# Building a Minibinder Against an SMI1/KNR4 Family Protein

The target is an SMI1/KNR4 family protein from *Tsukamurella spumae*.

Target sequence: MPFENDGLVPWTPEQVQEVEEQIGPLPQEYRDFVLAVGTGDFSPRVVPSAGIIVDGFLSPLYVANRGGGFDAWVPAEYVPVVSGSGGALAIKTGTGEVFIANYDRGVDLGLEDDPSEEIMSRFLDSWNLLVDQMGSWDSIYE

Starting design, a minibinder of 88 residues: SLLDKIIDIVTDELLEKYGDKLPSDVDKEKAKEAAREAAIKYFEKNPEKYEAFNPENLSPVDRDIVDFLAQAASRKLMPEAYKKARRQ

Predicted starting complex, target first:
Amino acid sequence: MPFENDGLVPWTPEQVQEVEEQIGPLPQEYRDFVLAVGTGDFSPRVVPSAGIIVDGFLSPLYVANRGGGFDAWVPAEYVPVVSGSGGALAIKTGTGEVFIANYDRGVDLGLEDDPSEEIMSRFLDSWNLLVDQMGSWDSIYE
Amino acid sequence: SLLDKIIDIVTDELLEKYGDKLPSDVDKEKAKEAAREAAIKYFEKNPEKYEAFNPENLSPVDRDIVDFLAQAASRKLMPEAYKKARRQ
């Protein structure tokens, strides 16, 4: 199974409930994944064609509350769920589609503190498609 | 204060876990300010988590909070460095 050796920690049902109370229902495939597989850090890898390096599935608290900084540019209908250098992968909650949030583009556009669709690009139709592909992405080792 | 103790714990983890990825001009005071901002934002929404926080013996919930606050603060510190580095 993907990520079996990365030490991911499954969410408890209570953690899912707390997250959904704050941001609304999670897309079903993502919800099933966090309960069965979980979140945590993984060996860094490159998102094909985007050049963003990703290195972890974001924790329940991060998904519910967001971080600071560039996360302010991600519109509310997207939830950052994969942490990256120069960006993030996010789920559009209403559809379950996976989007790339490109923070380098936000810098190039001179964005201040407001959300912008201009940094968001549609990447994959579903969470399971993302997880299936990530196993084949190029890893970055020290 | 309890908040000051929490901020110190978060700042230490922030620097330990993310320090190598932060801009070189981020000193401990800037890291502490980012940790403070993250902590205040979170505990304003979650006062029961503040009341339950034990800085002398972190529960699993306390540790999850520290991990989250350190990561959130690290991402607050990165935009200034990226804007500066990318300016022509």

The structures and binding outcomes described here all come from a structure prediction model, and none has been measured in a laboratory.

## R to W at position 75

This step changes R to W at position 75, in the binder's helix 4, and the model makes the design much less likely to bind. In the starting design, R75 lies against the target's Y62, hydrogen-bonds to it, and forms a salt bridge with the target's D71. With W75 the model settles on no reliable placement, so the new contacts cannot be read. A likely reason is charge: tryptophan is large and aromatic but cannot pair with an aspartate. The starting design remains the best design so far.

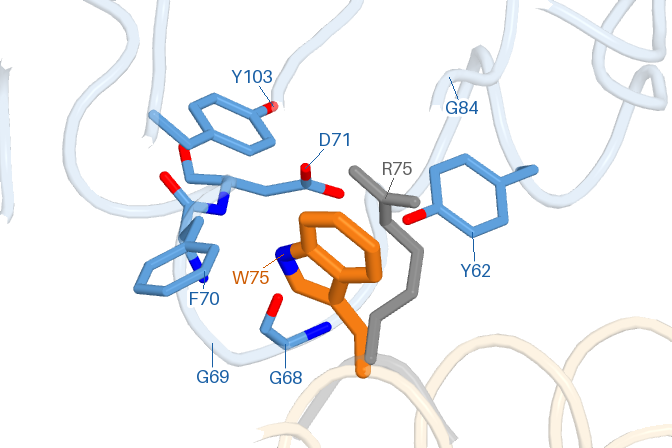
R to W at position 75, laid onto the earlier design's pose, with the old side chain in gray, the new one in orange and target residues, including Y62, F70 and D71, in blue. Dashes in these pictures mark polar contacts in a single prediction; the text goes by what most predictions agree on, which may be fewer bonds.

## D to G at position 64

D to G at position 64 leaves the binder less likely to bind, by the model. D64, also in helix 4, sits at the margin of the interface, only brushing the target's Q15 and L61; G64 keeps just a slight touch on L61. Elsewhere the binder gains contacts: K17 forms a salt bridge with the target's D41, R75 hydrogen-bonds to Y103, and Y82 rests on D104. These gains do not rescue the prediction. Glycine has no side chain and tends to loosen a helix, which may be the cost here. The substitution is not kept.

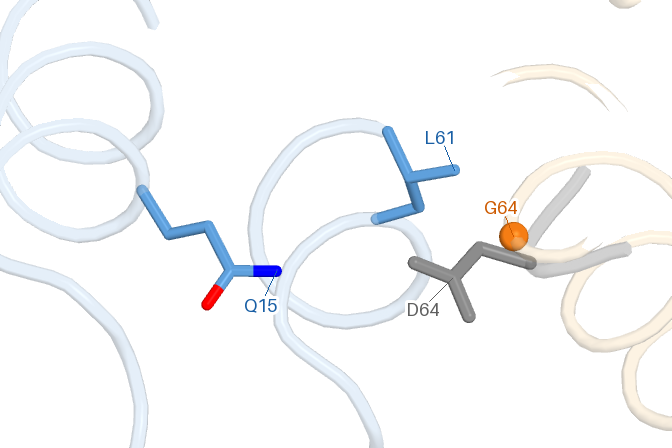
D to G at position 64, shown with the target's Q15 and L61.

## Q to A at position 71 and R to Q at position 86

Two helix 4 substitutions are made together, Q to A at position 71 and R to Q at position 86, and the model finds the result much less likely to bind. Before the change, Q71 packs against the target's Y62, while R86 forms salt bridges with D104 and D108 and also lies against V107. Afterwards no trustworthy pose emerges. Glutamine is polar but uncharged, so losing the charge pairing at 86 may contribute; the step cannot separate that from the loss of side chain at 71. The starting design still stands.

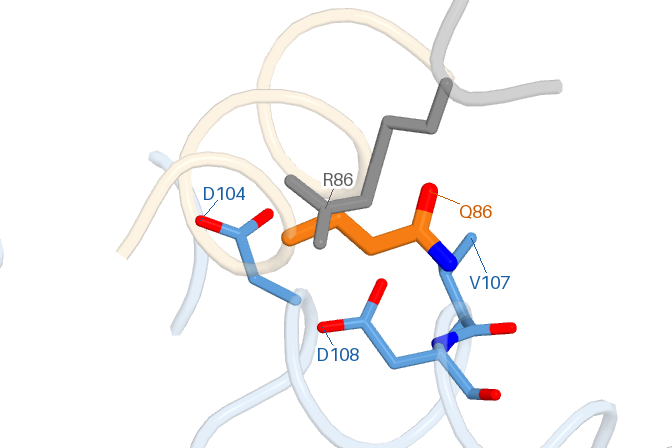
R to Q at position 86, laid onto the earlier design's pose, near the target's D104, V107 and D108.

## A to Y at position 72

With A changed to Y at position 72 of the binder, the design is much less likely to bind, according to the model. The small A72 only grazes the target's Y62, G67 and G68. Y72 does pack against G67 and G68, and the binder's Y82 picks up D104, but Y42 in helix 2 loses its packing on N65. More contact at one spot is therefore not a better interface overall. Probably the bulky ring is too large for a place where alanine fits closely. The best design so far is unchanged.

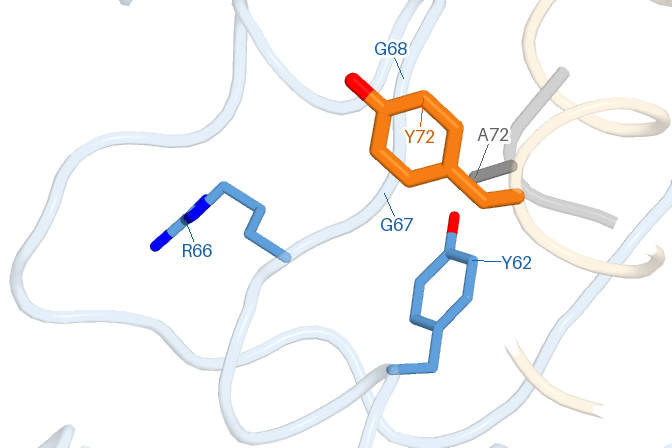
A to Y at position 72, beside the target's Y62, R66, G67 and G68.

## P to F at position 79

P to F at position 79 makes the design much more likely to bind, by the model, and becomes the best design so far. P79, in helix 4, already touches the target's G69 and F70. F79 keeps both and reaches the target's A72 and W73 as well. The whole pose shifts: Y82 now packs on W73 and hydrogen-bonds to the backbone of L111, and K83 forms a salt bridge with D113, while R75 gives up its salt bridge with D71. The larger aromatic side chain plausibly suits this patch because F70 and W73 are aromatic too.

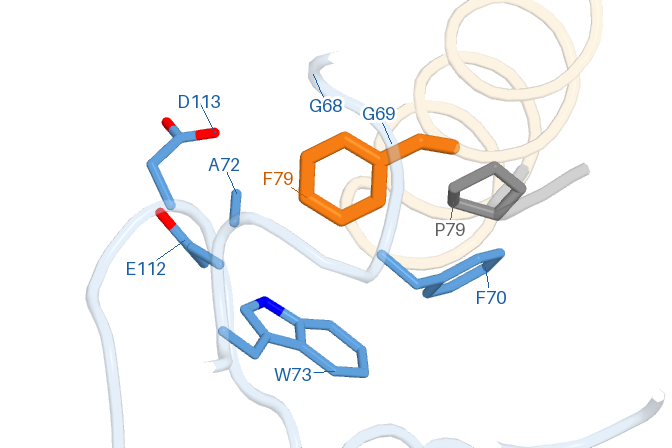
P to F at position 79, with the target's G69, F70, A72 and W73 among the residues drawn.

## F to H at position 68 and R to M at position 86

Combining F to H at position 68 with R to M at position 86 gives a binder that the model rates much less likely to bind. In the best design so far, F68 packs across the target's L61, Y62 and N65; H68 holds only L61. R86, which in this pose forms a salt bridge with E112 and hydrogen-bonds to the backbone of G110, is replaced by a methionine with no lasting contact. Histidine is more polar than phenylalanine, and methionine carries no charge, so either loss could matter. The step does not divide the blame, and neither substitution is carried forward.

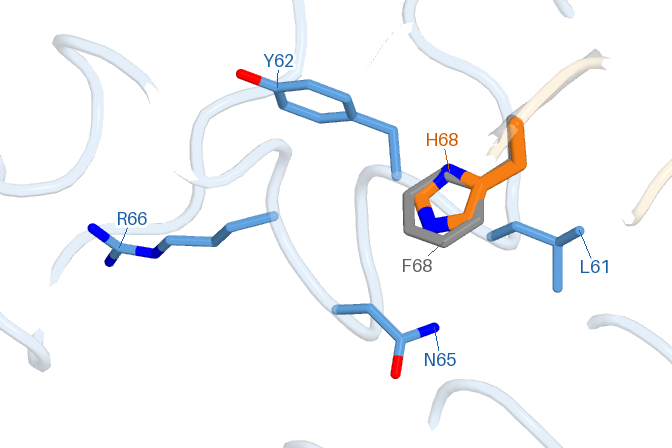
F to H at position 68, with the target's L61, Y62, N65 and R66.

## Q to E at position 71

Q to E at position 71 yields a design less likely to bind, by the model. The direct contact hardly changes, since both Q71 and E71 pack on the target's Y62. The differences lie further along helix 4: Y82 leaves W73 and the backbone of L111 to hydrogen-bond with D104, K83 moves onto W73, and R86 trades its packing on G110 for V107. The added negative charge may be unwelcome near an acidic target surface, though the contacts do not prove it. Q71 stays.

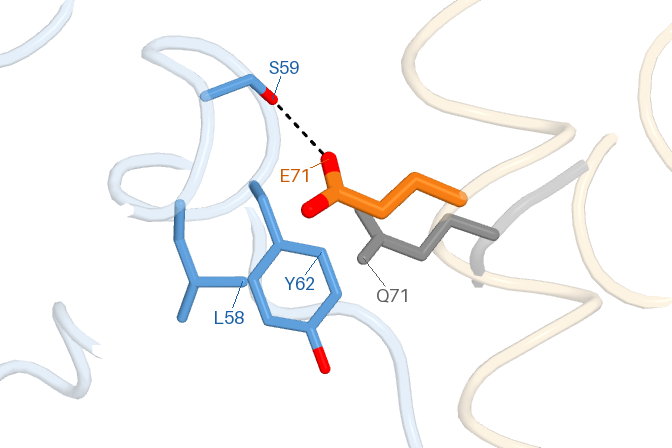
Q to E at position 71, drawn with the target's L58, S59 and Y62.

## A to V at position 31

Here A becomes V at position 31, in helix 2, and the model calls the design less likely to bind. Neither side chain has a lasting contact with the target. Even so, Y82 loses its packing on W73 and its hydrogen bond to the backbone of L111, gaining one to D104 instead, and K83 loses its salt bridge with D113. How a small change away from the interface would bring this about is not explained by the contacts. A31 is retained.

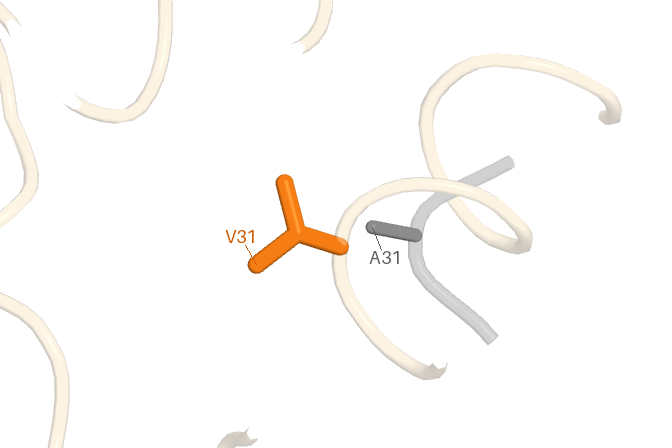
A to V at position 31, where no target residue is close enough to be drawn.

## K to E at position 49, F to L at position 68 and R to Q at position 75

Three substitutions arrive at once: K to E at 49, F to L at 68 and R to Q at 75. By the model, the design is much less likely to bind. K49, in helix 3, forms a salt bridge with the target's E18; F68 packs on L61, Y62 and N65; R75 hydrogen-bonds to Y62 and lies against it. The variant has no dependable pose to compare. One plausible problem is E49, which would set a negative charge against the negative E18, but the three changes cannot be told apart. The best design so far holds its place.

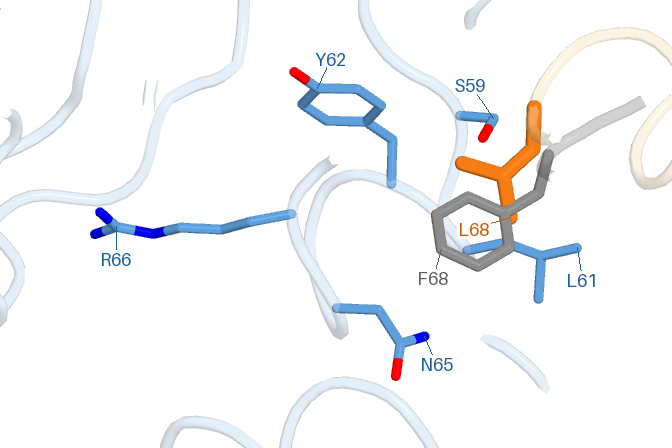
F to L at position 68, with the target's L61, Y62 and N65 among the residues shown.

## I to L at position 65, F to M at position 68 and F to Y at position 79

All in helix 4, the substitutions I to L at 65, F to M at 68 and F to Y at 79 together make binding much less likely, by the model. L65 packs on the target's L61, which I65 barely reached. M68 keeps L61 and Y62 but not N65, and Y79 keeps G69, F70 and W73 but not the target's A72. The pose shifts again: R75 regains its salt bridge with D71, while K49 loses E18 and Y82 loses both W73 and the backbone of L111. Replacing the aromatic F68 with a flexible methionine may hurt, but no single change can be blamed. None is kept.

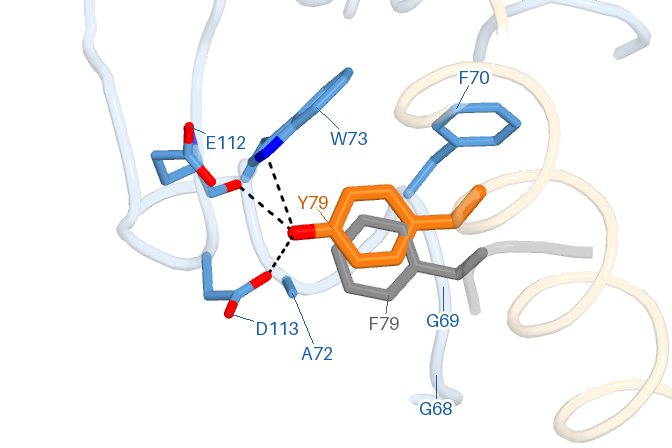
F to Y at position 79, near the target's G69, F70, A72 and W73.

## K to M at position 49 and F to W at position 68

The pair K to M at position 49 and F to W at position 68 is much less likely to bind, in the model's view. W68 looks good locally: it keeps the packing on the target's L61, Y62 and N65 and adds a hydrogen bond to the backbone of R66. M49, however, has no steady contact where K49 paired with E18, and R86 no longer packs on E112. Methionine cannot replace a positive charge, which may account for part of the result; the larger ring at 68 may also carry a cost. Both original residues remain.

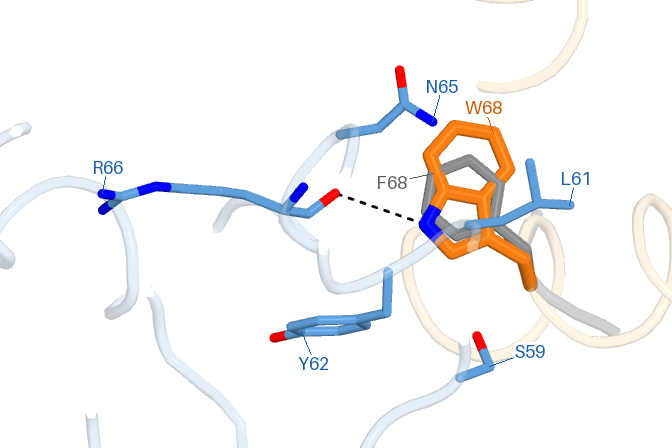
F to W at position 68, beside the target's L61, Y62, N65 and R66.

## F to N at position 68 and Y to F at position 82

F to N at position 68, made with Y to F at position 82, leaves the design much less likely to bind, by the model. F68 supplies packing on the target's L61, Y62 and N65. Y82 packs on F70, W73 and V107 and hydrogen-bonds to the backbone of L111. The variant's pose is too uncertain to interpret. Asparagine is small and polar, and phenylalanine lacks the hydroxyl needed for that hydrogen bond, so both changes are plausible losses. The best design so far is left as it was.

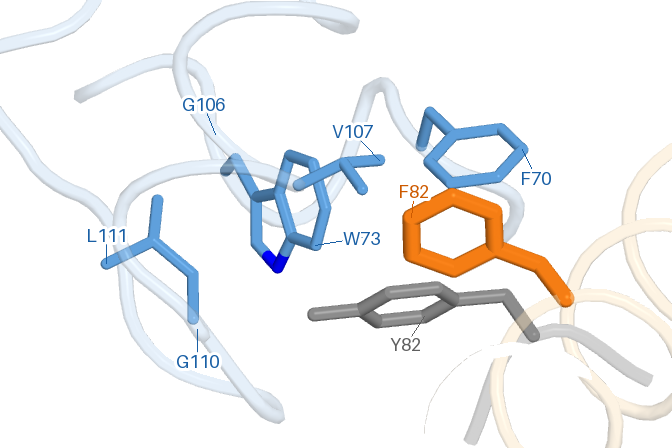
Y to F at position 82, laid onto the earlier design's pose, with the target's F70, W73, V107 and L111 among the residues drawn.

## S to A at position 74 and R to D at position 75

With S to A at position 74 and R to D at position 75, the design is more likely to bind, by the model, and both substitutions are carried forward. Position 74 has no steady target contact before or after. At 75, the arginine's packing on the target's Y62 disappears, but D75 still hydrogen-bonds to Y62. The contacts do not explain the gain: on paper, one is lost and none is added. Nor can the credit be assigned to either substitution alone.

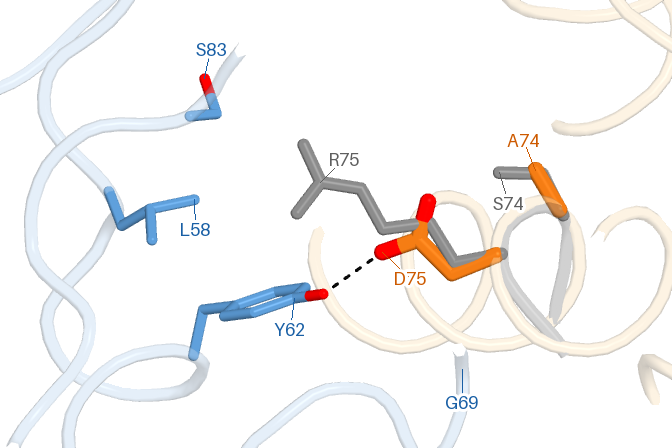
S to A at position 74 and R to D at position 75, with the target's L58, Y62, G69 and S83.

## K to E at position 5, A to S at position 52 and Q to E at position 71

K to E at 5, A to S at 52 and Q to E at 71 produce a design about as likely to bind as the best so far, by the model. Positions 5 and 52, in helices 1 and 3, have no steady target contact with either residue. E71 packs on the target's Y62 just as Q71 does. Unchanged contacts fit an unchanged prediction, though opposing small effects could also cancel. The best design so far is not replaced.

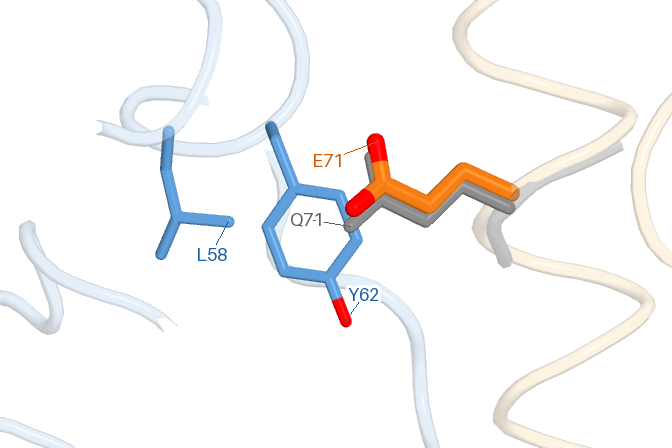
Q to E at position 71, with the target's L58 and Y62.

## E to K at position 13 and Q to E at position 71

Substituting E to K at position 13 along with Q to E at position 71 brings no real change: the model rates binding about equally likely. Position 13, in helix 1, stays free of steady target contact, and residue 71 again keeps its packing on Y62. As the two are tested together, the step does not show that either is neutral alone. Neither is adopted.

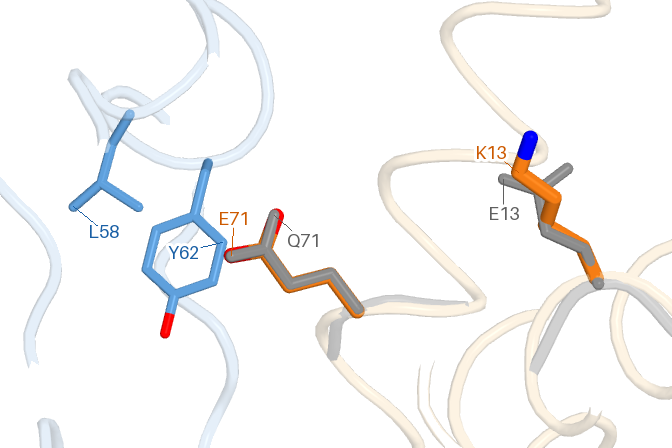
E to K at position 13 and Q to E at position 71, with the target's L58 and Y62.

## K to E at positions 5, 30 and 41

Three lysines, at position 5 in helix 1 and positions 30 and 41 in helix 2, become glutamates, and the design is more likely to bind, by the model. It becomes the best design so far. None of the three touches the target steadily, before or after. The only recorded change at the interface is that the binder's D75 now lies close to the target's D71, a pairing of like charges that would not be expected to help. The contacts therefore leave the gain unexplained, and it belongs to the three substitutions jointly.

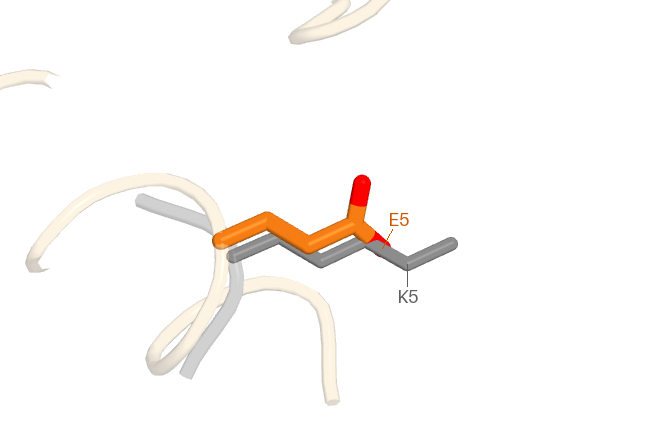
K to E at position 5, where no target residue is close enough to be drawn.

## F to S at position 79

F to S at position 79 makes the design less likely to bind, by the model. F79 packs on the target's G69, F70 and W73; S79 keeps the first two but not W73. Y82 also loses W73 and its hydrogen bond to the backbone of L111. D75 moves away from D71, but that relief does not compensate. Serine is small and polar, so it probably covers this aromatic patch poorly. F79 is kept.

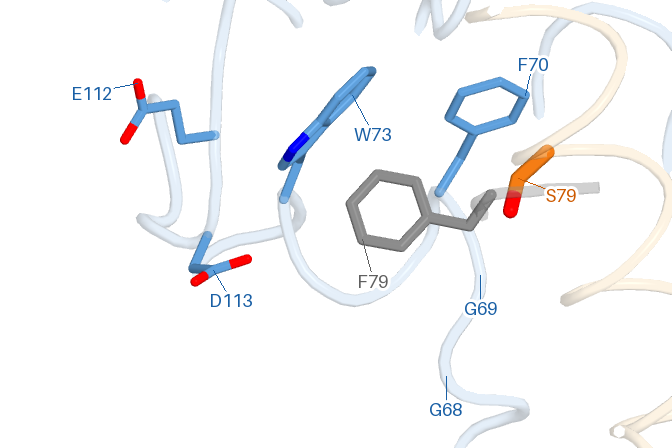
F to S at position 79, with the target's G69, F70 and W73 among the residues shown.

## The final design

The overall best design carries P79F, S74A, R75D, K5E, K30E and K41E, and the model considers it much more likely to bind than the starting design.

Final design: SLLDEIIDIVTDELLEKYGDKLPSDVDKEEAKEAAREAAIEYFEKNPEKYEAFNPENLSPVDRDIVDFLAQAAADKLMFEAYKKARRQ

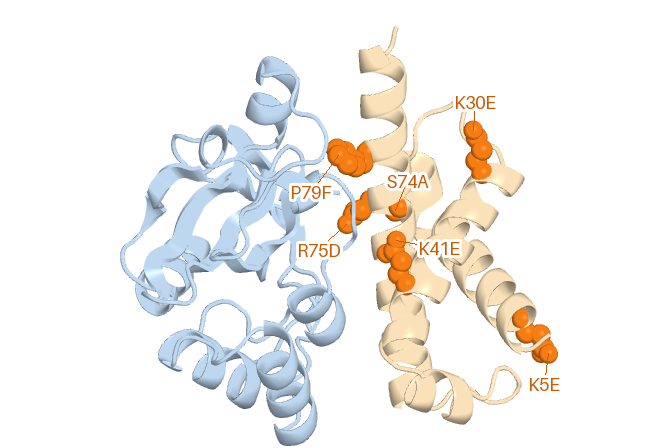
The whole final complex, with the target in pale blue, the binder in pale orange and the side chains that differ from the start as orange spheres.

## What this target wants from a binder

The predictions favor a binder whose helix 4 carries most of the interface. Position 79 has the clearest evidence: phenylalanine, lying against the target's F70 and W73, is preferred to proline or serine in single substitutions. Tyrosine there was tried only in company, so its own effect is unknown.

Position 68 appears to want phenylalanine against L61, Y62 and N65. Histidine, leucine, methionine, tryptophan and asparagine all accompany much poorer predictions, but always alongside other changes. Y82, with its ring on F70 and W73 and its hydrogen bond to the backbone of L111, looks worth keeping on similar, unisolated evidence.

Small is better at position 72, where tyrosine is disfavored. At 75, tryptophan is a poor choice in the starting design, while aspartate is acceptable alongside alanine at 74. Glutamate at 71 is unfavorable alone, yet makes little difference in later combinations.

Around this core, positive side chains meet acidic target residues: K21 with D55, K49 with E18, K83 with D113 and R86 with E112. K21 and K83 were never varied, and changes at 49 and 86 came only in combinations, so keeping these charges is a sensible default, not a proven rule.

Away from the interface, glutamates at 5, 30 and 41 are favored together, for reasons the contacts do not reveal. Valine at 31 and glycine at 64 are best avoided, a reminder that residues with little or no target contact can still shift the prediction.